# Side-chain replacements in a minibinder for a hemerythrin-like protein

The target is a hemerythrin-like domain-containing protein from Anaeromyxobacter.

Target sequence: MKWCSDYEIGVEPIDAQHRELVRRAERLLAAVEQGDSAEVGRTLTFLRVYVVEHFGAEQAAMAASGYPLADVHAEEHALFAHRLIALEAEHASAPASPWLATKLTVELASWLRQHILGLDRDLGRFLRGSASGQ

Starting binder: SKEEIIRKMRKVAVKIEKLGGKEPAREAMRKIEELAPYLAEEVLERLLRVFRLLLEIAKREYRRRNQ

Predicted complex (target, then binder):
């Protein structure tokens, strides 16, 4: 899972966090390829903590800018945060399972791509419009 | 194409099932098929390589059990 210019939303603090998330998702896929169950676990734990911090930064930006879809965006954040807790628990129940690690990686990668290209792209467009002096 | 990669992954999963590794491979395959529209083609190609490695492991386990 490589960073692509299509992922850029044009708000540098958020883009930097998105680059880190994509880099960690790639690290997860690589750990699955290597059969490194300890690295899968470490990467999931990092993501659980980091994504909450990232969602907080986005929600602060939404509040400061008056972003009209803030509630929808925050609900998606809350649902995925709960999903990450469940994914980490699933991994802990069978840390050596390459099939479970594959399933977890697929869920994370698909969500991240959908979120960046969907709601985060819309947020970026709004924030850039607000910053241009409306 | 993504469809072609998924078809190849399905074939590998069937071979693994015949060697006794049925349920975990099937569940992973269901999730991959569900979420494939939201994954890059390059990710699916890498997962196919993972499936091929897991097939080789399953073959070695099968041979060991049947000696």
């Amino acid at each position: 899972m490589k960073w692509c210019s299509d992922y850029e939303i044009g708000v540098e603090p958020i883009d930097a966090q998105h680059r880190e998330l994509v880099r960690r998702a790639e690290r997860l896929l690589a750990a699955v390829e290597q059969g490194d169950s300890a690295e899968v676990g470490r990467t999931l734990t990092f993501l659980r903590v980091y994504v909450v911090e990232h969602f907080g930064a986005e929600q602060a930006a939404m509040a400061a800018s008056g972003y009209p879809l803030a509630d929808v965006h925050a609900e998606e954040h809350a649902l995925f945060a709960h999903r990450l807790i469940a994914l980490e628990a699933e991994h802990a129940s069978a840390p050596a399972s390459p099939w479970l690690a594959t399933k977890l990686t697929v869920e994370l990668a698909s969500w991240l791509r959908q979120h960046i290209l969907g709601l985060d792209r819309d947020l970026g467009r709004f924030l850039r419009g607000s910053a241009s002096g409306q | 194409s993504k469809e072609e990669i998924i078809r190849k992954m399905r074939k590998v999963a069937v071979k693994i099932e015949k060697l006794g590794g049925k349920e975990p491979a099937r569940e992973a395959m269901r999730k991959i098929e569900e979420l494939a529209p939201y994954l890059a083609e390059e990710v699916l190609e890498r997962l196919l390589r993972v499936f091929r490695l897991l097939l080789e492991i399953a073959k070695r386990e099968y041979r060991r059990r049947n000696q």

All structures and binding effects described here are computed, and none has been measured.

## Mutant 1

What do L35R and L53R do to the starting binder?

Prediction: They are expected to help. Binder R35 keeps leucine's packing against target V106 and S110 and adds hydrogen bonds to S110 and Q114. Binder L53 only grazes target E33, whereas R53 hydrogen-bonds to the backbone of V32 and E33. Arginine's reach and polar tip plausibly suit both sites. This mutant becomes the parent for further replacements.

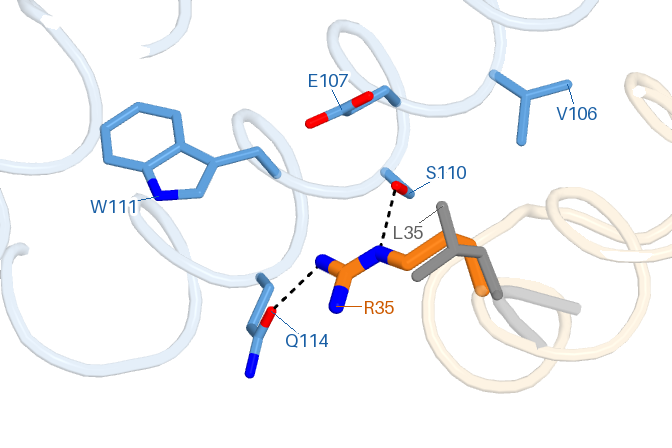
L35R, with the old side chain gray, the new one orange, and target V106, E107, S110, W111 and Q114 blue. Only one of the repeated predictions is pictured each time, with dashes for its possible hydrogen bonds; the discussion ignores those that don't recur across predictions.

## Mutant 2

How does the parent respond to K31M and Y38T in helix 2?

Prediction: Predicted binding is weaker, so the parent stays. Binder M31 packs against target T102, K103 and V106 but cannot make lysine's salt bridge to E107. Binder T38 gains a hydrogen bond to target S110, while binder R35 loses its own and pairs with target E107. The new contacts apparently do not repay the losses.

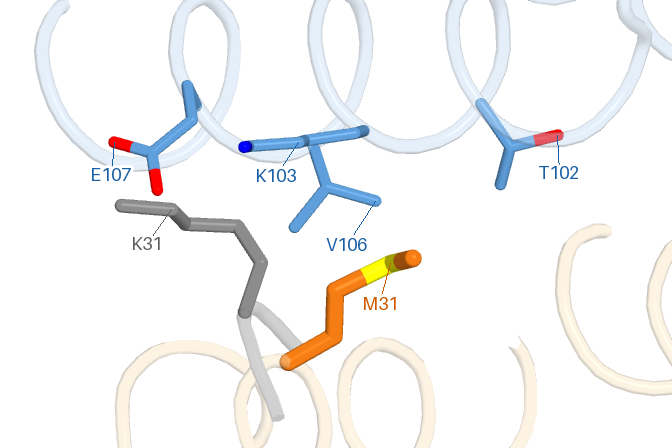
K31M beside target T102, K103, V106 and E107.

## Mutant 3

What follows from combining P24M, R35Q, R46L and L47H?

Prediction: Predicted affinity is far lower, and no reliable complex emerges. The replacements remove binder R35, a hydrogen-bond donor, and R46, which forms salt bridges with target E26 and E33. Losing these polar anchors is a plausible cause, though four simultaneous changes obscure it.

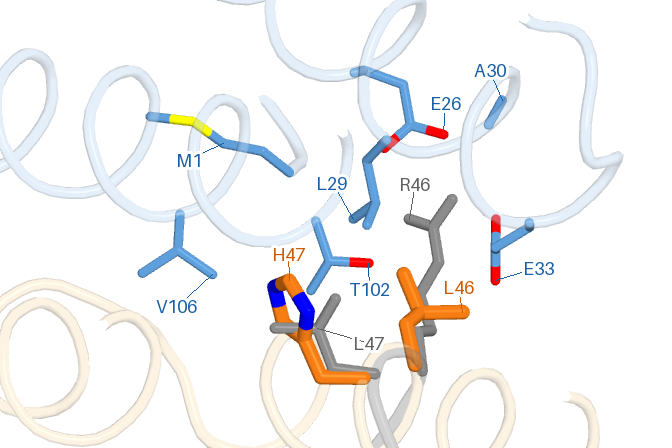
R46L and L47H overlaid on the parent's pose, near target E26, L29, E33 and V106.

## Mutant 4

How do A28T, L47M, R53M and L54Y affect binding?

Prediction: They are expected to hurt greatly. Binder T28 and Y54 add hydrogen bonds to the target backbone at W99 and P98, respectively, and binder M47 reaches target V106. Binder M53, however, loses arginine's backbone bonds to target V32 and E33. That may matter, but the contacts alone do not explain so large a drop.

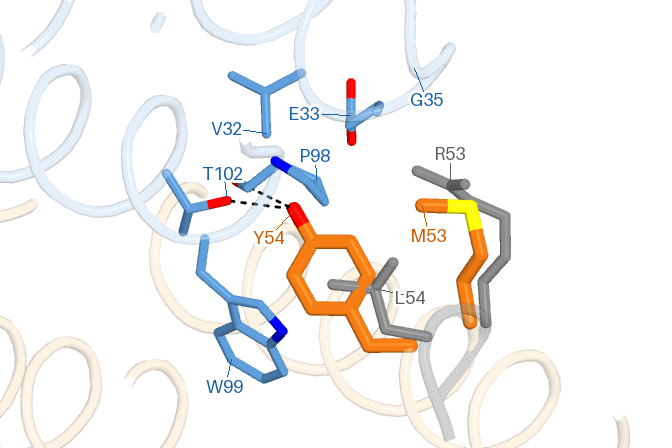
L54Y and R53M near target V32, E33, P98, W99 and T102.

## Mutant 5

What happens with K31Y in helix 2 and L39N in the following loop?

Prediction: The pair is predicted to weaken binding sharply, leaving the binder's placement uncertain. In the parent, K31 pairs with target E107 and L39 rests against target A109 and S110. Tyrosine removes the charge and asparagine makes a nonpolar contact polar, and either could be costly.

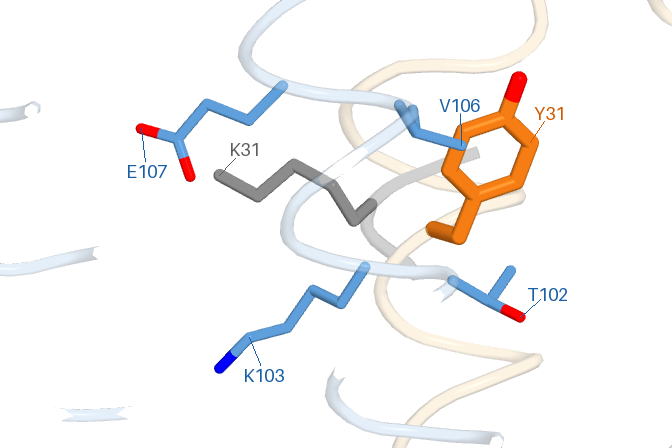
K31Y overlaid on the parent's pose, beside target K103, V106 and E107.

## Mutant 6

Do Y38F and A40L change anything?

Prediction: Predicted affinity is about the same, and the parent is kept. Binder F38 lies against target S110 and Q114 as tyrosine does, suggesting the hydroxyl is dispensable. In the binder's loop, L40 makes fuller contact with target R113 than alanine does, without evident benefit.

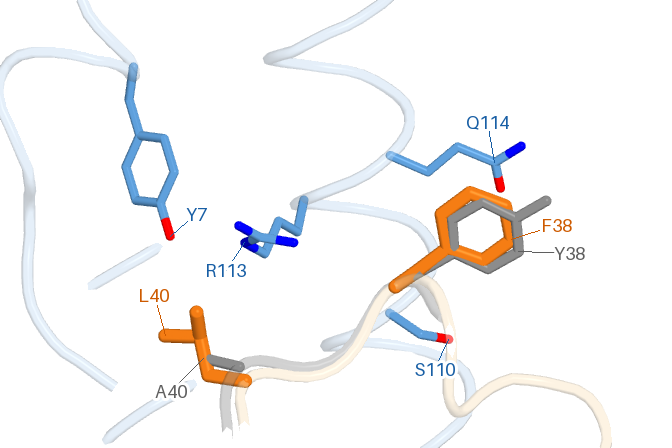
Y38F and A40L with target Y7, S110, R113 and Q114.

## Mutant 7

What is the effect of R35V with R46N?

Prediction: Predicted binding is much weaker, with no dependable bound arrangement. Binder V35 cannot offer side-chain hydrogen bonds to target S110 and Q114, and the short, neutral N46 cannot form salt bridges with target E26 and E33. Both losses may contribute.

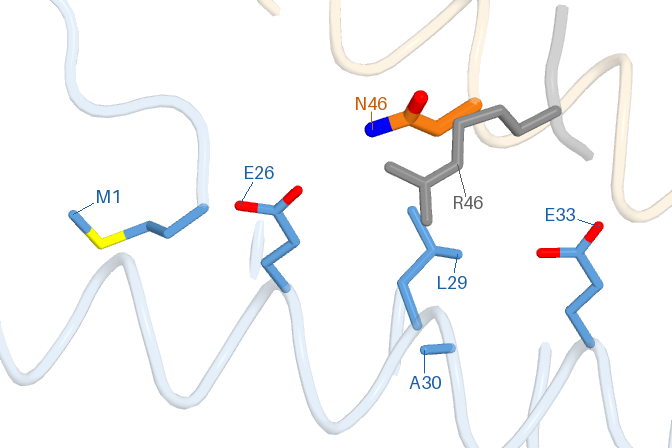
R46N among target M1, E26, L29, A30 and E33.

## Mutant 8

How does the binder fare with R35K and E42L?

Prediction: These replacements are expected to hurt badly, and the complex cannot be modelled with confidence. Binder E42 only brushes target M1 in the parent, so suspicion falls on binder position 35. Lysine keeps the charge but lacks arginine's branched hydrogen-bonding group. An effect of E42L remains possible.

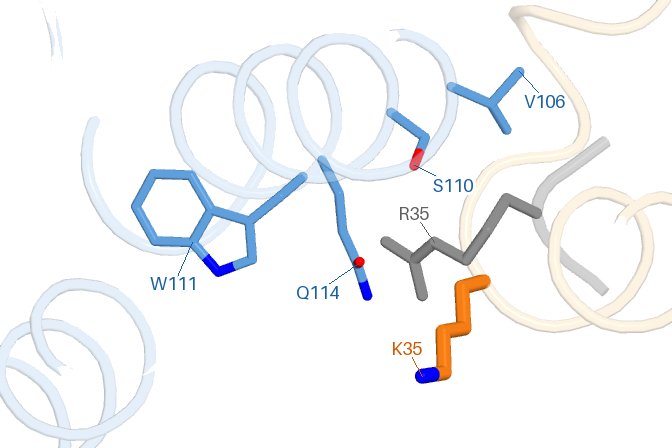
R35K overlaid on the parent's pose, near target V106, S110, W111 and Q114.

## Mutant 9

What comes of P24E and A28V in helix 2?

Prediction: Predicted affinity is higher, and both pass into the new parent. Binder V28 packs against target W99 and T102, which alanine hardly reaches, while binder E24 keeps proline's contact with W99. Binder L47 also shifts from target L29 to V106. Valine may fill a gap, although removing proline could also benefit the helix.

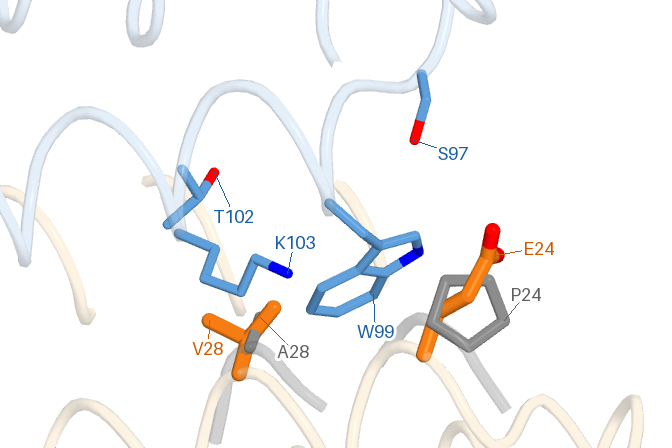
A28V and P24E beside target S97, W99, T102 and K103.

## Mutant 10

How do F51M and R53I in helix 3 compare with the parent?

Prediction: Predicted binding is essentially unchanged, and neither is kept. Binder position 51 loses contact with target W99, and position 53 gives up its bonds to the target backbone. Binder V50 gains contact with target T102, perhaps compensating. R53 thus looks dispensable here, which argues against blaming mutant 4 on its loss alone.

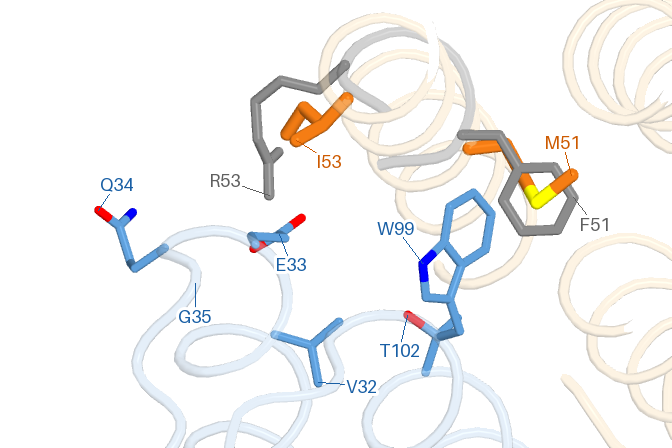
R53I and F51M near target V32, E33, W99 and T102.

## Mutant 11

What do the aromatic replacements V28F and K31W do?

Prediction: They are predicted to weaken binding. Binder F28 touches the same residues as valine, while W31 adds target L87 and V106 and a hydrogen bond to the K103 backbone. Yet binder A25 and E27 lose packing, and R35 loses its hydrogen bond to target S110. The bulky rings may displace their neighbours.

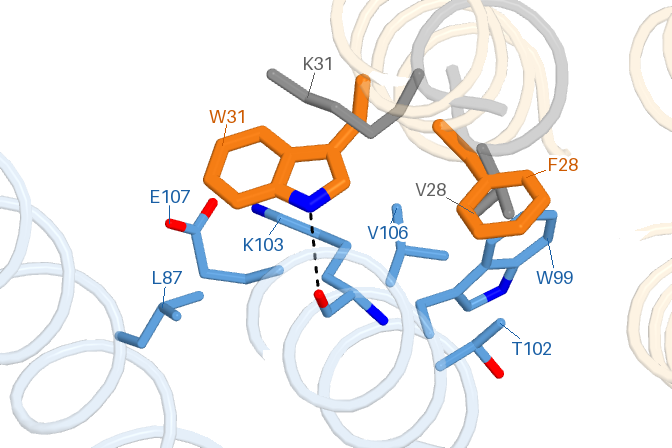
K31W and V28F among target L87, W99, T102, K103, V106 and E107.

## Mutant 12

What results from G21Y, K31L, Y38F and R49K together?

Prediction: They are predicted to strengthen binding, and all four enter the parent. Binder L31 keeps lysine's packing against target K103 and E107 and adds the nonpolar V106. Binder F38 gains a backbone hydrogen bond to target R113, while binder Y21 and K49 make no lasting contact. Leucine's fit is an attractive explanation, but no mutant isolates it.

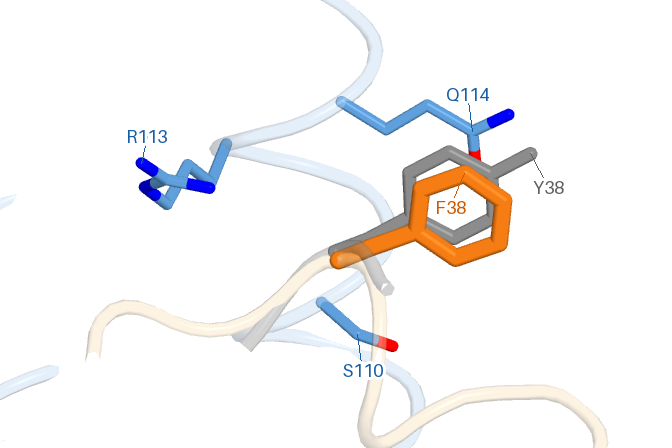
Y38F beside target S110, R113 and Q114.

## Mutant 13

Where do L31K and L47E leave the binder?

Prediction: Predicted affinity is much lower, and no trustworthy pose is found. Earlier parents tolerate K31, making binder E47 the likelier cause. It puts a carboxylate where leucine meets target L29 and V106, and burying a charge among nonpolar groups is usually expensive.

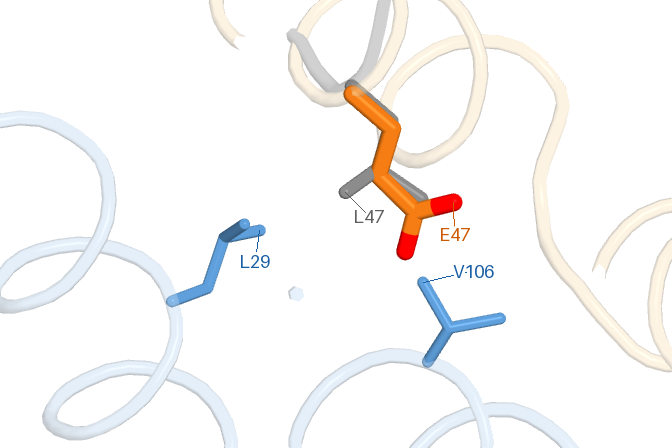
L47E overlaid on the parent's pose, with target L29 and V106.

## Mutant 14

How is binding affected by L39V and A58N?

Prediction: The pair is expected to hurt. The binder's shorter V39 still touches target S110 but loses A109. Binder N58 only skims target W99, against which alanine packs. Reduced nonpolar contact at these sites may outweigh the packing gained by binder Y21, E27 and V28.

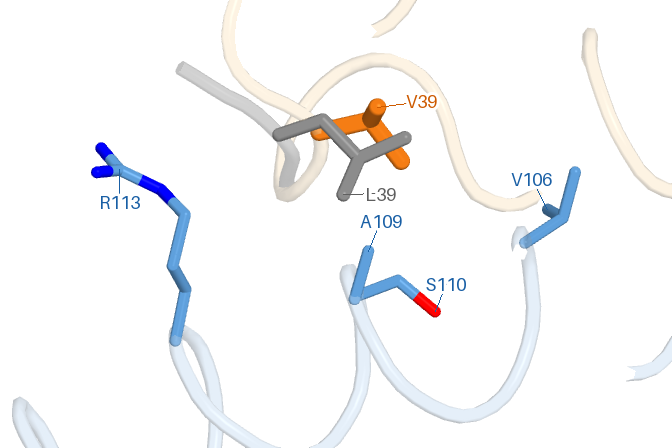
L39V near target V106, A109, S110 and R113.

## Mutant 15

What is the combined effect of I16V, R46N, V50Q and I57W?

Prediction: Predicted binding is far weaker. Binder V16 and W57 both touch target W99, but binder N46 has only a hydrogen bond to target E33 in place of arginine's salt bridges. Binder Q50 trades packing against target V32, E33 and T102 for hydrogen bonds to T102 and T105. These bonds seem poor substitutes for charge pairing and packing.

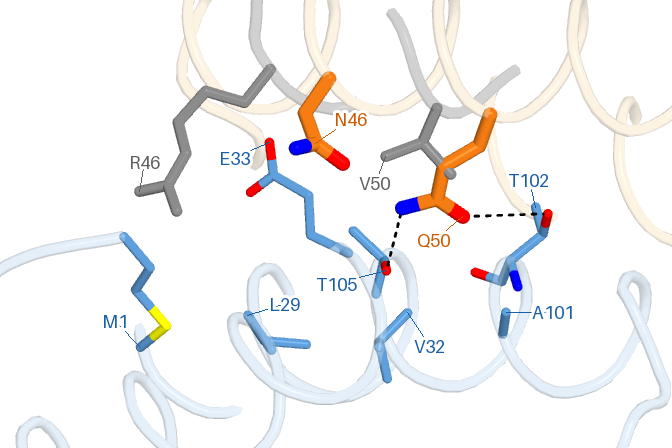
V50Q and R46N among target L29, V32, E33, T102 and T105.

## Mutant 16

What happens when R30W accompanies R46I?

Prediction: They are expected to hurt severely. Binder W30 avoids arginine's closeness to the positive target residues R83 and K103, but forfeits a salt bridge to E107. Binder I46 keeps contact with target L29 and loses the salt bridges to E26 and E33. Nonpolar contact apparently cannot replace these charge pairs.

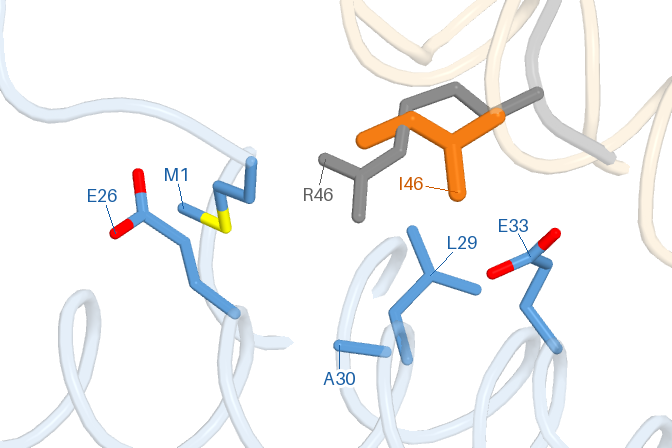
R46I beside target M1, E26, L29, A30 and E33.

## What the target wants from a binder

The best design is mutant 12, with far stronger predicted binding than the start. It carries G21Y, P24E, A28V, K31L, L35R, Y38F, R49K and L53R.

Final binder: SKEEIIRKMRKVAVKIEKLGYKEEAREVMRLIEERAPFLAEEVLERLLKVFRRLLEIAKREYRRRNQ

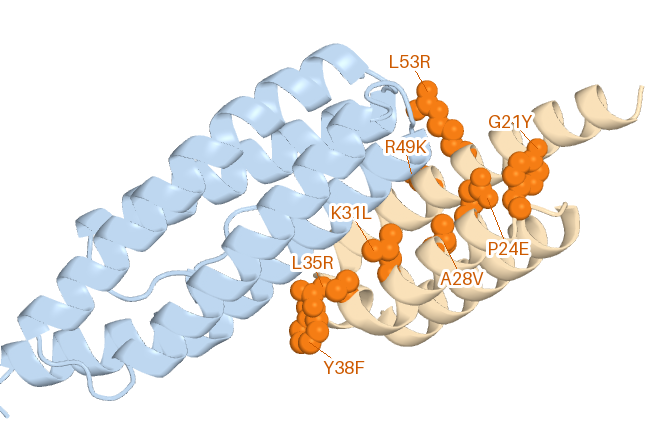
The final complex, with the target pale blue, the binder pale orange, and side chains that differ from the start as orange spheres.

The predictions favor arginine at binder position 46, facing target E26 and E33, and at position 35, reaching target E107, S110 and Q114. Every mutant that removes either arginine has far lower predicted affinity, though each carries other replacements too.

They also favor moderately sized nonpolar side chains: binder V28 against target W99, L31 against target V106, L39 against target A109, L47 against target L29 and V106, and V50 against target V32. Binder I16, L54 and A58 add packing around target W99. Either tyrosine or phenylalanine suits binder position 38, and positions 51 and 53 appear more forgiving.

The combined replacements suggest avoiding polar or charged groups at binder positions 39, 47 and 50, a shorter side chain at 39, and large rings at 28 and 31 together. Extra contacts often fail to improve predicted binding when they come at the cost of existing ones.